The target is a DUF5329 domain-containing protein from Paracoccus: MSAMKPAALALLVALAHPAQAEAPPPVVAQEIEALLDSIESSGCRFNRNGTWYAAEKVRPHLQTKLDYIAKRGKLTSTEQFIDLAASKSSVSGKPYLIQCGSDPEQASRAWLLQKLKALRS

The starting binder is a 121-residue nanobody: QVQLVESGGGLVQAGGSLRLSCAASGYTIDDYVMGWFRQAPGKEREGVAAMYGDGSLPLYADSVKGRFTISRDKGKNTVYLQMDSLKPEDTATYYCAAGVVPNVDRDYKHWGQGTQVTVSS

Co-folded model of the target and the binder:
Amino acid sequence: MSAMKPAALALLVALAHPAQAEAPPPVVAQEIEALLDSIESSGCRFNRNGTWYAAEKVRPHLQTKLDYIAKRGKLTSTEQFIDLAASKSSVSGKPYLIQCGSDPEQASRAWLLQKLKALRS
Amino acid sequence: QVQLVESGGGLVQAGGSLRLSCAASGYTIDDYVMGWFRQAPGKEREGVAAMYGDGSLPLYADSVKGRFTISRDKGKNTVYLQMDSLKPEDTATYYCAAGVVPNVDRDYKHWGQGTQVTVSS
């Protein structure tokens, strides 16, 4: 009689709990760290929304994005991080660009995907 | 459910200032990317400013950088756009928007109805 009421209430509370962000899988976290290291050591400059930044300024900026996204969203792949944080401006929609030495500019997304492929090979 | 209500628009002389407010209800802004957009008659809607809802990483369109400031009041669940040194080309309907991920405006799922800003010369 009375013993079933507490269990039913507890079950409803558990089912009603909001989804919580989970830490990324360890391999994803390792790949993201390696990509951030690659950016920092690249000697390239990065264009975000029309302004060029040295690599040393970009690394902490992307770390702040990683921290925000991982805490509030479910980050389940490295490609997801690249798309959410490092591919396009949230204001202008313009792609982020990278320029290394005298090489032509290219999309930061493409450069990062090439580095990711190299990490996995 | 999720609602965004802009206020604070009006008529102002060139060189003047306005502060727009975006009151959010149905969710906490901390968990979203918050953005301001504008659309002048006959033009496409353009991004003006964005930030993560916890106040981090503000970003501005080049046309308003140095003149506009995005901010928030956590206790009021409200985002602001301070607009200084206003120019006639700033005349537009201004929209507040919220997105689950930090992406371009097509990923902003929630939009306010807009507030008119008119800058006279």

The site spans the target's helical residues His61, Thr64, Lys65, Tyr68, Ile69, Arg72, Gln80, Asp83 and Leu84, plus Asn49, Gly73 and Lys88 to Val91 in loops. The nanobody's CDR1 and CDR2 loops gather around target Tyr68 and Arg72, while CDR3 reaches Ile69, Leu84 and Ser90. Numbering is sequential along each chain, with no antibody scheme. Nothing here is measured in a lab: every structure and effect on binding is a model's prediction.

Each candidate mutates the best binder so far, the parent sequence. The first combines p.Gly53Ile and p.Tyr108Thr, and is predicted to bind far more weakly. In the parent, Gly53 grazes target Tyr68 and Tyr108 hydrogen-bonds to the backbone of target Ser90. The variant has no reliable placement on the target. Isoleucine may crowd a tight spot, or threonine may be too short to reach Ser90.

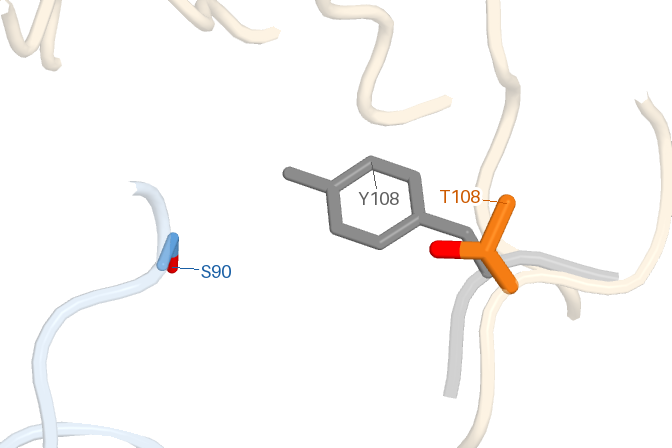
Mutation p.Tyr108Thr near target Ser90, with the variant laid onto the parent's pose; in close-ups, old side chains are gray, new ones orange and target residues blue. In every panel, a dashed line is a polar contact in that particular model; only those that persist from model to model count as bonds in the text.

Between the parent sequence and the p.Pro102Leu variant, the better predicted binder is the variant. Proline rests against target Ile69, whereas leucine brushes Ile69, Arg72, Lys74, Gln80 and Leu84. Binder Gly53 also gains a backbone hydrogen bond to target Tyr68. Leucine's longer reach, or a backbone freed from proline's ring, may let the loop settle better. This becomes the parent sequence.

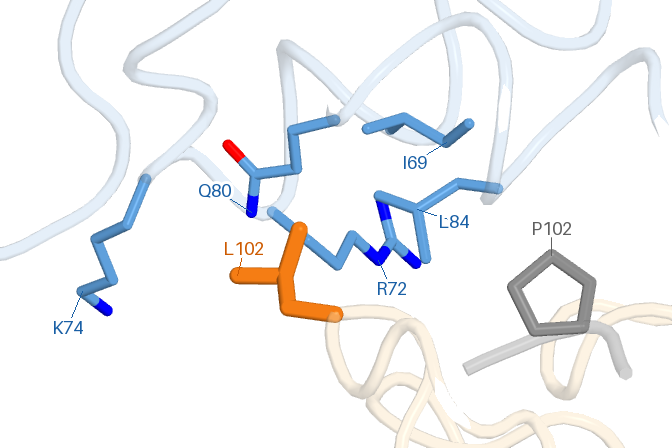
Mutation p.Pro102Leu among target Ile69, Arg72, Lys74, Gln80 and Leu84, with the old binder laid onto the new pose.

The modeled complex suggests that p.Val104Ser with p.Arg106Gln loosens binding. Val104 sits against target Gln80, Asp83 and Leu84, while Arg106 lies along Leu84 and Lys88 and hydrogen-bonds to their backbone. Serine keeps only a faint touch on Leu84, and glutamine on Leu84 and Ser90. The binder's Gly53 bond and its Leu59 contact with target Asn49 also go. Both replacements are smaller, and either could be responsible.

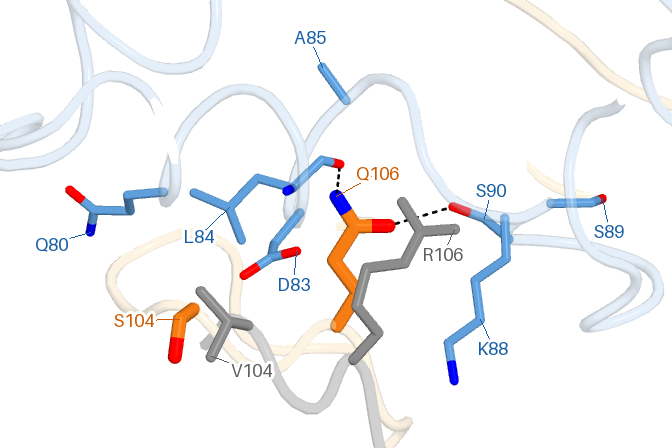
Mutations p.Val104Ser and p.Arg106Gln beside target Gln80, Asp83, Leu84, Lys88 and Ser90.

On its own, p.Asn103Asp looks like a worse binder than the parent sequence in the model. Asparagine and aspartate both just skim target Leu84, so the contacts don't explain the drop.

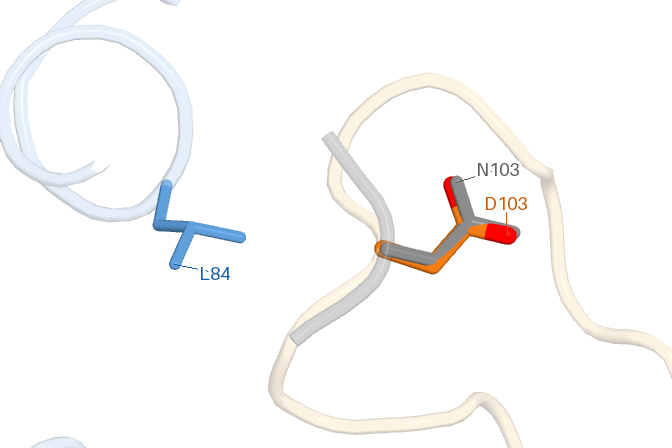
Mutation p.Asn103Asp next to target Leu84.

Here's what p.Asn103Asp and p.Arg106Gln do together: they sharply lower predicted affinity. The model finds no convincing arrangement for the pair of proteins. Since the aspartate alone does less harm, losing Arg106's hydrogen bonds to the target backbone at Leu84 and Lys88 probably adds to the damage in this parent.

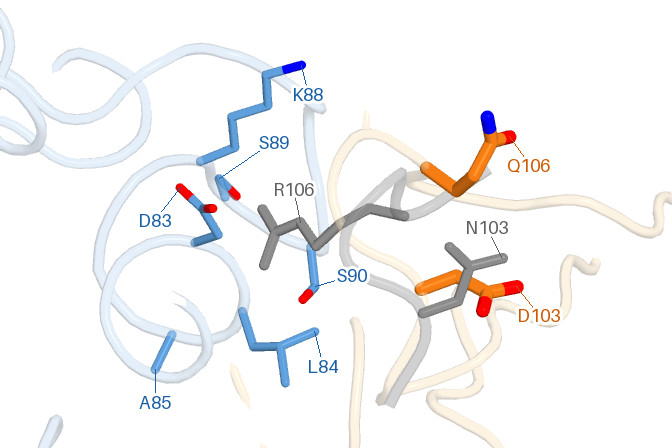
Mutations p.Asn103Asp and p.Arg106Gln near target Asp83, Leu84, Lys88 and Ser90.

Set against a variant with p.Leu102Ala and p.Val104Thr, the parent sequence is by far the better predicted binder. Again the variant's position is too uncertain to read contacts from. Alanine gives up leucine's reach toward target Ile69 and its neighbors, and threonine brings a hydroxyl to where valine meets target Leu84. This candidate can't separate those effects.

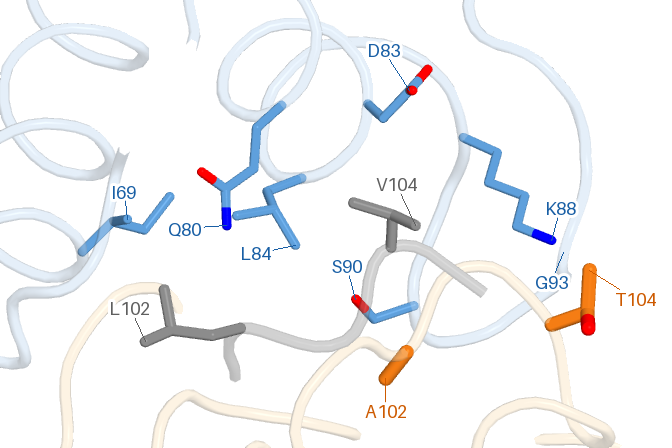
Mutations p.Leu102Ala and p.Val104Thr near target Ile69, Gln80, Asp83 and Leu84, with the variant laid onto the parent's pose.

Modeling suggests that p.Gly99Lys with p.Arg106Gln tightens binding greatly. Gly99 has no lasting contact with the target, but lysine's long side chain ends in a hydrogen-bond donor that reaches target Ser90. Gln106 still lies against target Leu84 and Lys88, though without arginine's backbone bonds. Glutamine has so far appeared only in losing candidates, so lysine is the likelier source of the gain. Both mutations are carried forward.

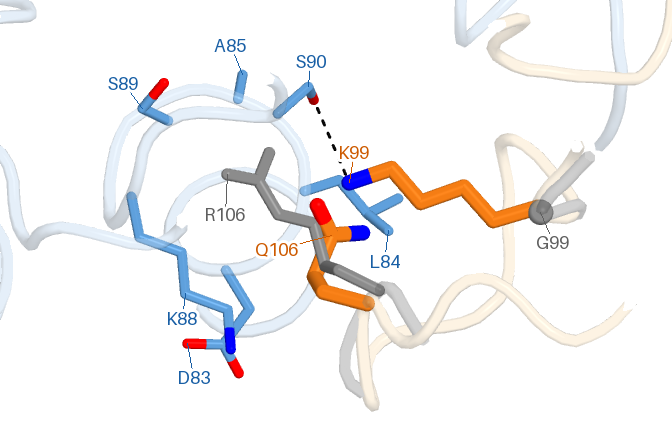
Mutations p.Gly99Lys and p.Arg106Gln beside target Leu84, Lys88 and Ser90.

The p.Leu57Pro variant looks, by prediction, like a much worse binder than its parent. Leu57 lies across target His61, Thr64 and Lys65, and with proline there the model cannot place the binder with confidence. Proline is shorter and restricts the backbone, so it may both uncover this stretch of helix and distort CDR2.

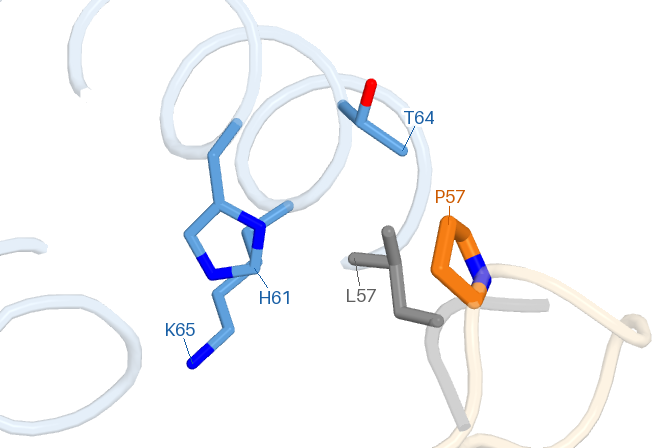
Mutation p.Leu57Pro facing target His61, Thr64 and Lys65.

Next come p.Leu102Phe and p.Val104Tyr, which together lower predicted affinity. In the current parent, Leu102 rests on target Gly73. Phenylalanine spreads much further, over Ile69, Arg72 to Leu75, Gln80 and Leu84. Tyr104, however, loses valine's seat and only grazes target Asp83. Binder Gly53 and Asp54 lose their backbone bonds to target Tyr68, although Tyr32 gains one. The two rings may shift the whole binder, and more contact at one position doesn't ensure a better fit overall.

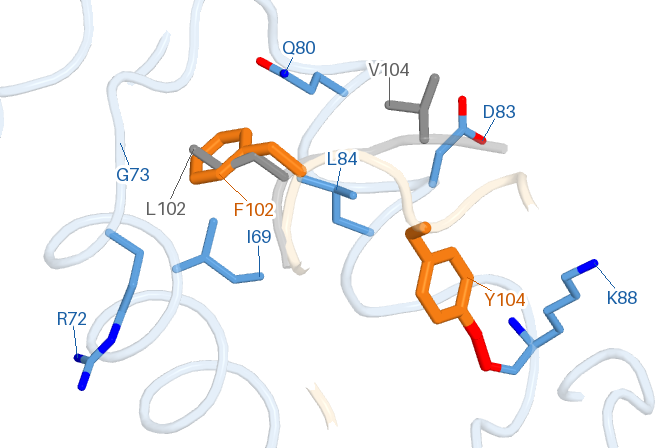
Mutations p.Leu102Phe and p.Val104Tyr among target Ile69, Arg72, Gly73, Gln80, Asp83 and Leu84.

Of the parent sequence and the p.Ile29Leu variant, the model favors the variant. Neither side chain makes steady contact with the target, so the interface offers no explanation. Leucine might subtly reshape CDR1, which holds the neighboring Asp30 and Asp31, but that is a guess. Leu29 joins the parent sequence.

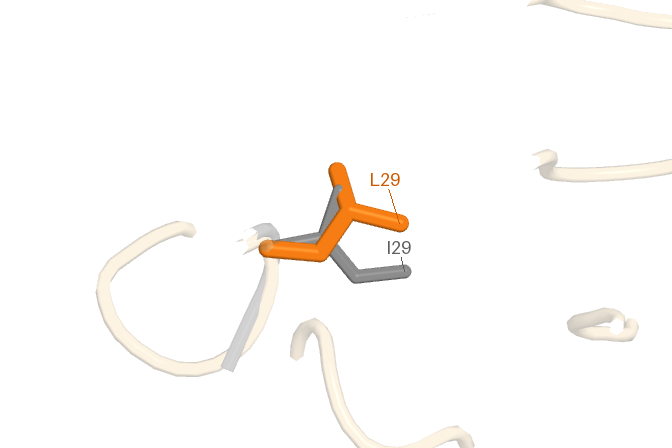
Mutation p.Ile29Leu, with no target residue close enough to be drawn.

The modeled complex suggests that p.Lys99Asn weakens binding drastically. The hydrogen bond to target Ser90 disappears, and a new one from binder Gln106 to the backbone of target Asp83 doesn't make up for it. Asparagine can donate hydrogen bonds too, but it is shorter and uncharged. This single mutation shows that Lys99 itself matters to the prediction, probably through its reach and perhaps its charge.

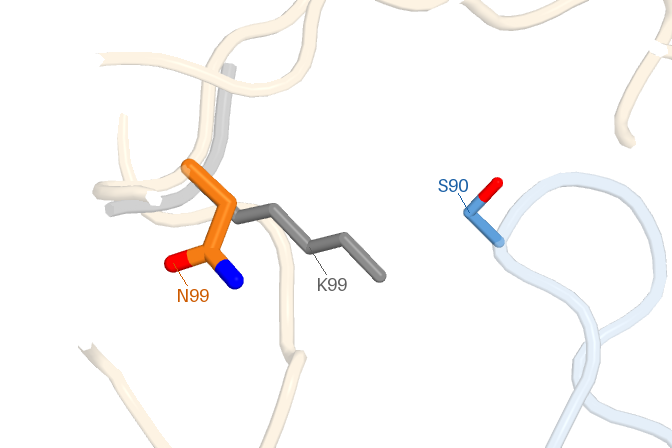
Mutation p.Lys99Asn near target Ser90.

With p.Ser56Thr and p.Val104Thr, the modeled binder looks neither better nor worse than its parent, which is kept. Position 56 skims target Tyr68 either way. Threonine is branched like valine and about the same size, and it keeps the contacts with target Gln80, Asp83 and Leu84. Shape therefore seems to count most at 104. That points to Ala102 as the trouble in the earlier pairing with Thr104, though the parent has since changed.

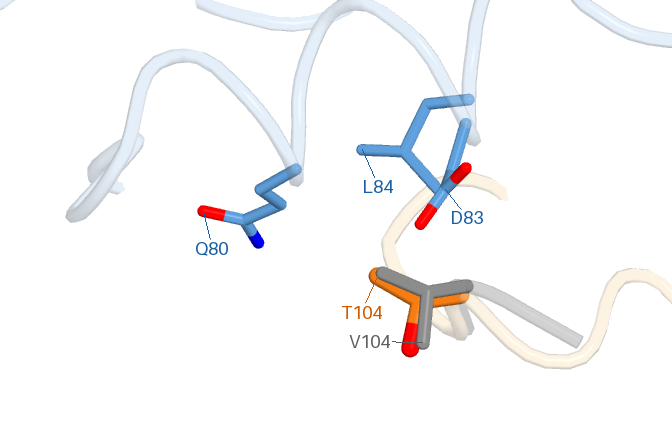
Mutation p.Val104Thr against target Gln80, Asp83 and Leu84.

The effect of p.Ala50Ser with p.Tyr52Asn is a large fall in predicted affinity. Ser50 keeps alanine's contact with target Ser90 and adds a hydrogen bond, but Asn52 touches only Tyr68, where tyrosine also covers target Lys65. Binder Leu59 leaves target Asn49 and Val91, and Asp54 loses its backbone bond to Tyr68. New hydrogen bonds from binder Tyr32, Asp62 and Lys65 don't compensate. The missing ring is a plausible cause, though Ser50 may contribute.

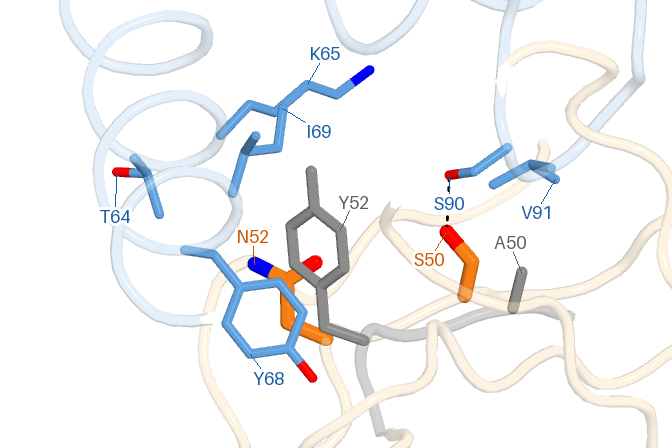
Mutations p.Ala50Ser and p.Tyr52Asn near target Lys65, Tyr68, Ser90 and Val91.

Compared with a variant carrying p.Tyr52Met and p.Asn103Tyr, the parent sequence is predicted to bind far better. Methionine, like asparagine, keeps target Tyr68 but loses Lys65, and Tyr103 still only brushes target Leu84. Binder Val101 also comes off target Arg72, and Asp107 loses its salt bridge to target Lys88. Neither replacement of Tyr52 is tested alone, but together they suggest that a broad, flat ring spans this helix better than a small polar or flexible nonpolar side chain.

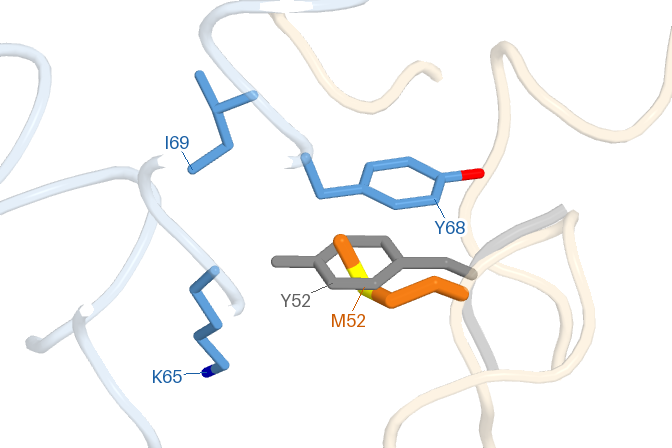
Mutation p.Tyr52Met beside target Lys65, Tyr68 and Ile69.

In the current parent, the model suggests that p.Asn103Asp leaves binding about the same, and it is not adopted. The light touch on target Leu84 is unchanged. The same mutation is harmful in an earlier parent, so its effect seems to depend on the surrounding sequence, in a way the contacts don't reveal.

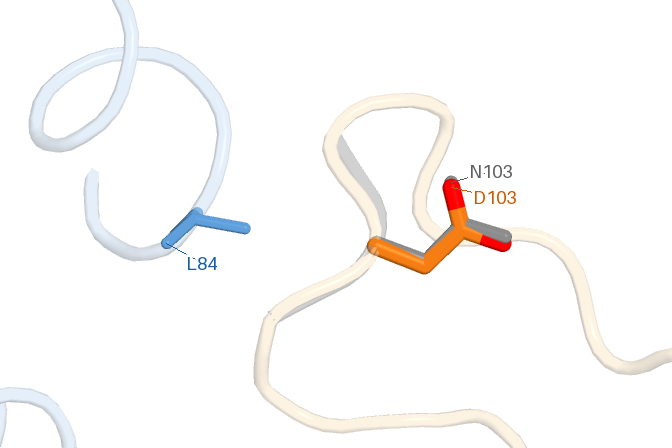
Mutation p.Asn103Asp alongside target Leu84.

The variant with p.Lys99His and p.Val101Ile looks like a far weaker binder in the model. Histidine only grazes target Ser90, losing the hydrogen bond. Val101 nestles against target Tyr68, Ile69 and Arg72, yet the larger isoleucine keeps only Tyr68. The binder's Gly53 bond and Asp107 salt bridge go too, while Gln106 gains a bond to the backbone of target Leu84. The result fits a need for lysine at 99, but isoleucine may share the blame.

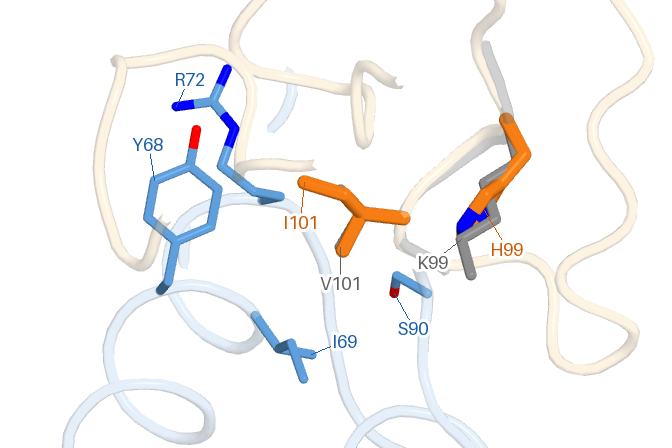
Mutations p.Lys99His and p.Val101Ile near target Tyr68, Ile69, Arg72 and Ser90.

Here's what p.Asp31Gly does to this binder: it lowers predicted affinity. Asp31 forms a salt bridge with target Arg72, and glycine, having no side chain, makes only slight contact. Losing that charge pair is the likely cost.

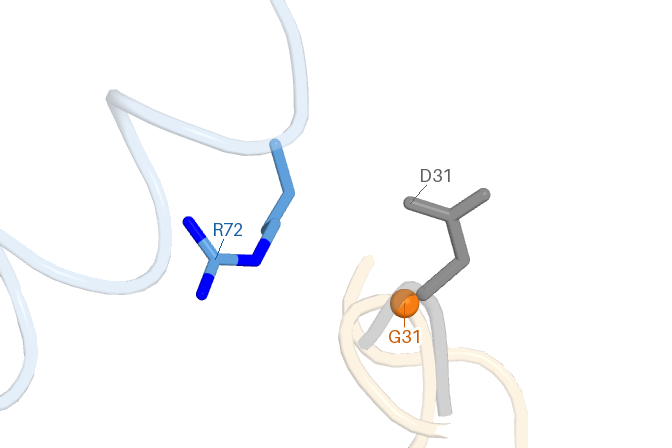
Mutation p.Asp31Gly facing target Arg72.

The best design overall carries p.Ile29Leu, p.Gly99Lys, p.Pro102Leu and p.Arg106Gln. It is predicted to bind far better than the starting nanobody, and its interface is modeled with confidence: QVQLVESGGGLVQAGGSLRLSCAASGYTLDDYVMGWFRQAPGKEREGVAAMYGDGSLPLYADSVKGRFTISRDKGKNTVYLQMDSLKPEDTATYYCAAKVVLNVDQDYKHWGQGTQVTVSS

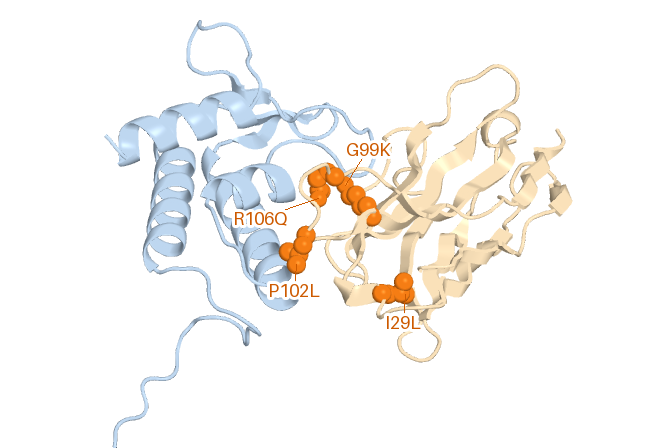
The whole final complex, with the target pale blue, the binder pale orange and the side chains that differ from the start as orange spheres.

So what does this target want? Around its Ser90, the predictions favor a long, positively charged donor at binder position 99, where lysine does far better than asparagine. Binder Ala50 and Tyr108 also meet that serine, and Asp107 pairs with the nearby target Lys88.

Along the target helix from His61 to Arg72, they favor leucine at binder position 57, an aromatic ring at 52 and an acidic side chain at 31 to meet Arg72. Binder Asp30, Gly53 and Asp54 hold target Tyr68 through backbone hydrogen bonds, and Leu59 covers target Asn49 and Val91. In CDR3, modest side chains fare best: valine at 101, leucine at 102, and valine or the similarly shaped threonine at 104, against target Gln80, Asp83 and Leu84. Gln106 works there alongside Lys99, and Leu29 helps without touching the target.

The predictions argue against proline at binder position 57, a shorter side chain at 99 and removing the charge at 31. Less certainly, because these mutations come in pairs, they also discourage replacing Tyr52 or Tyr108, enlarging Gly53 or Val101, and putting much smaller or bulkier residues at 102 and 104.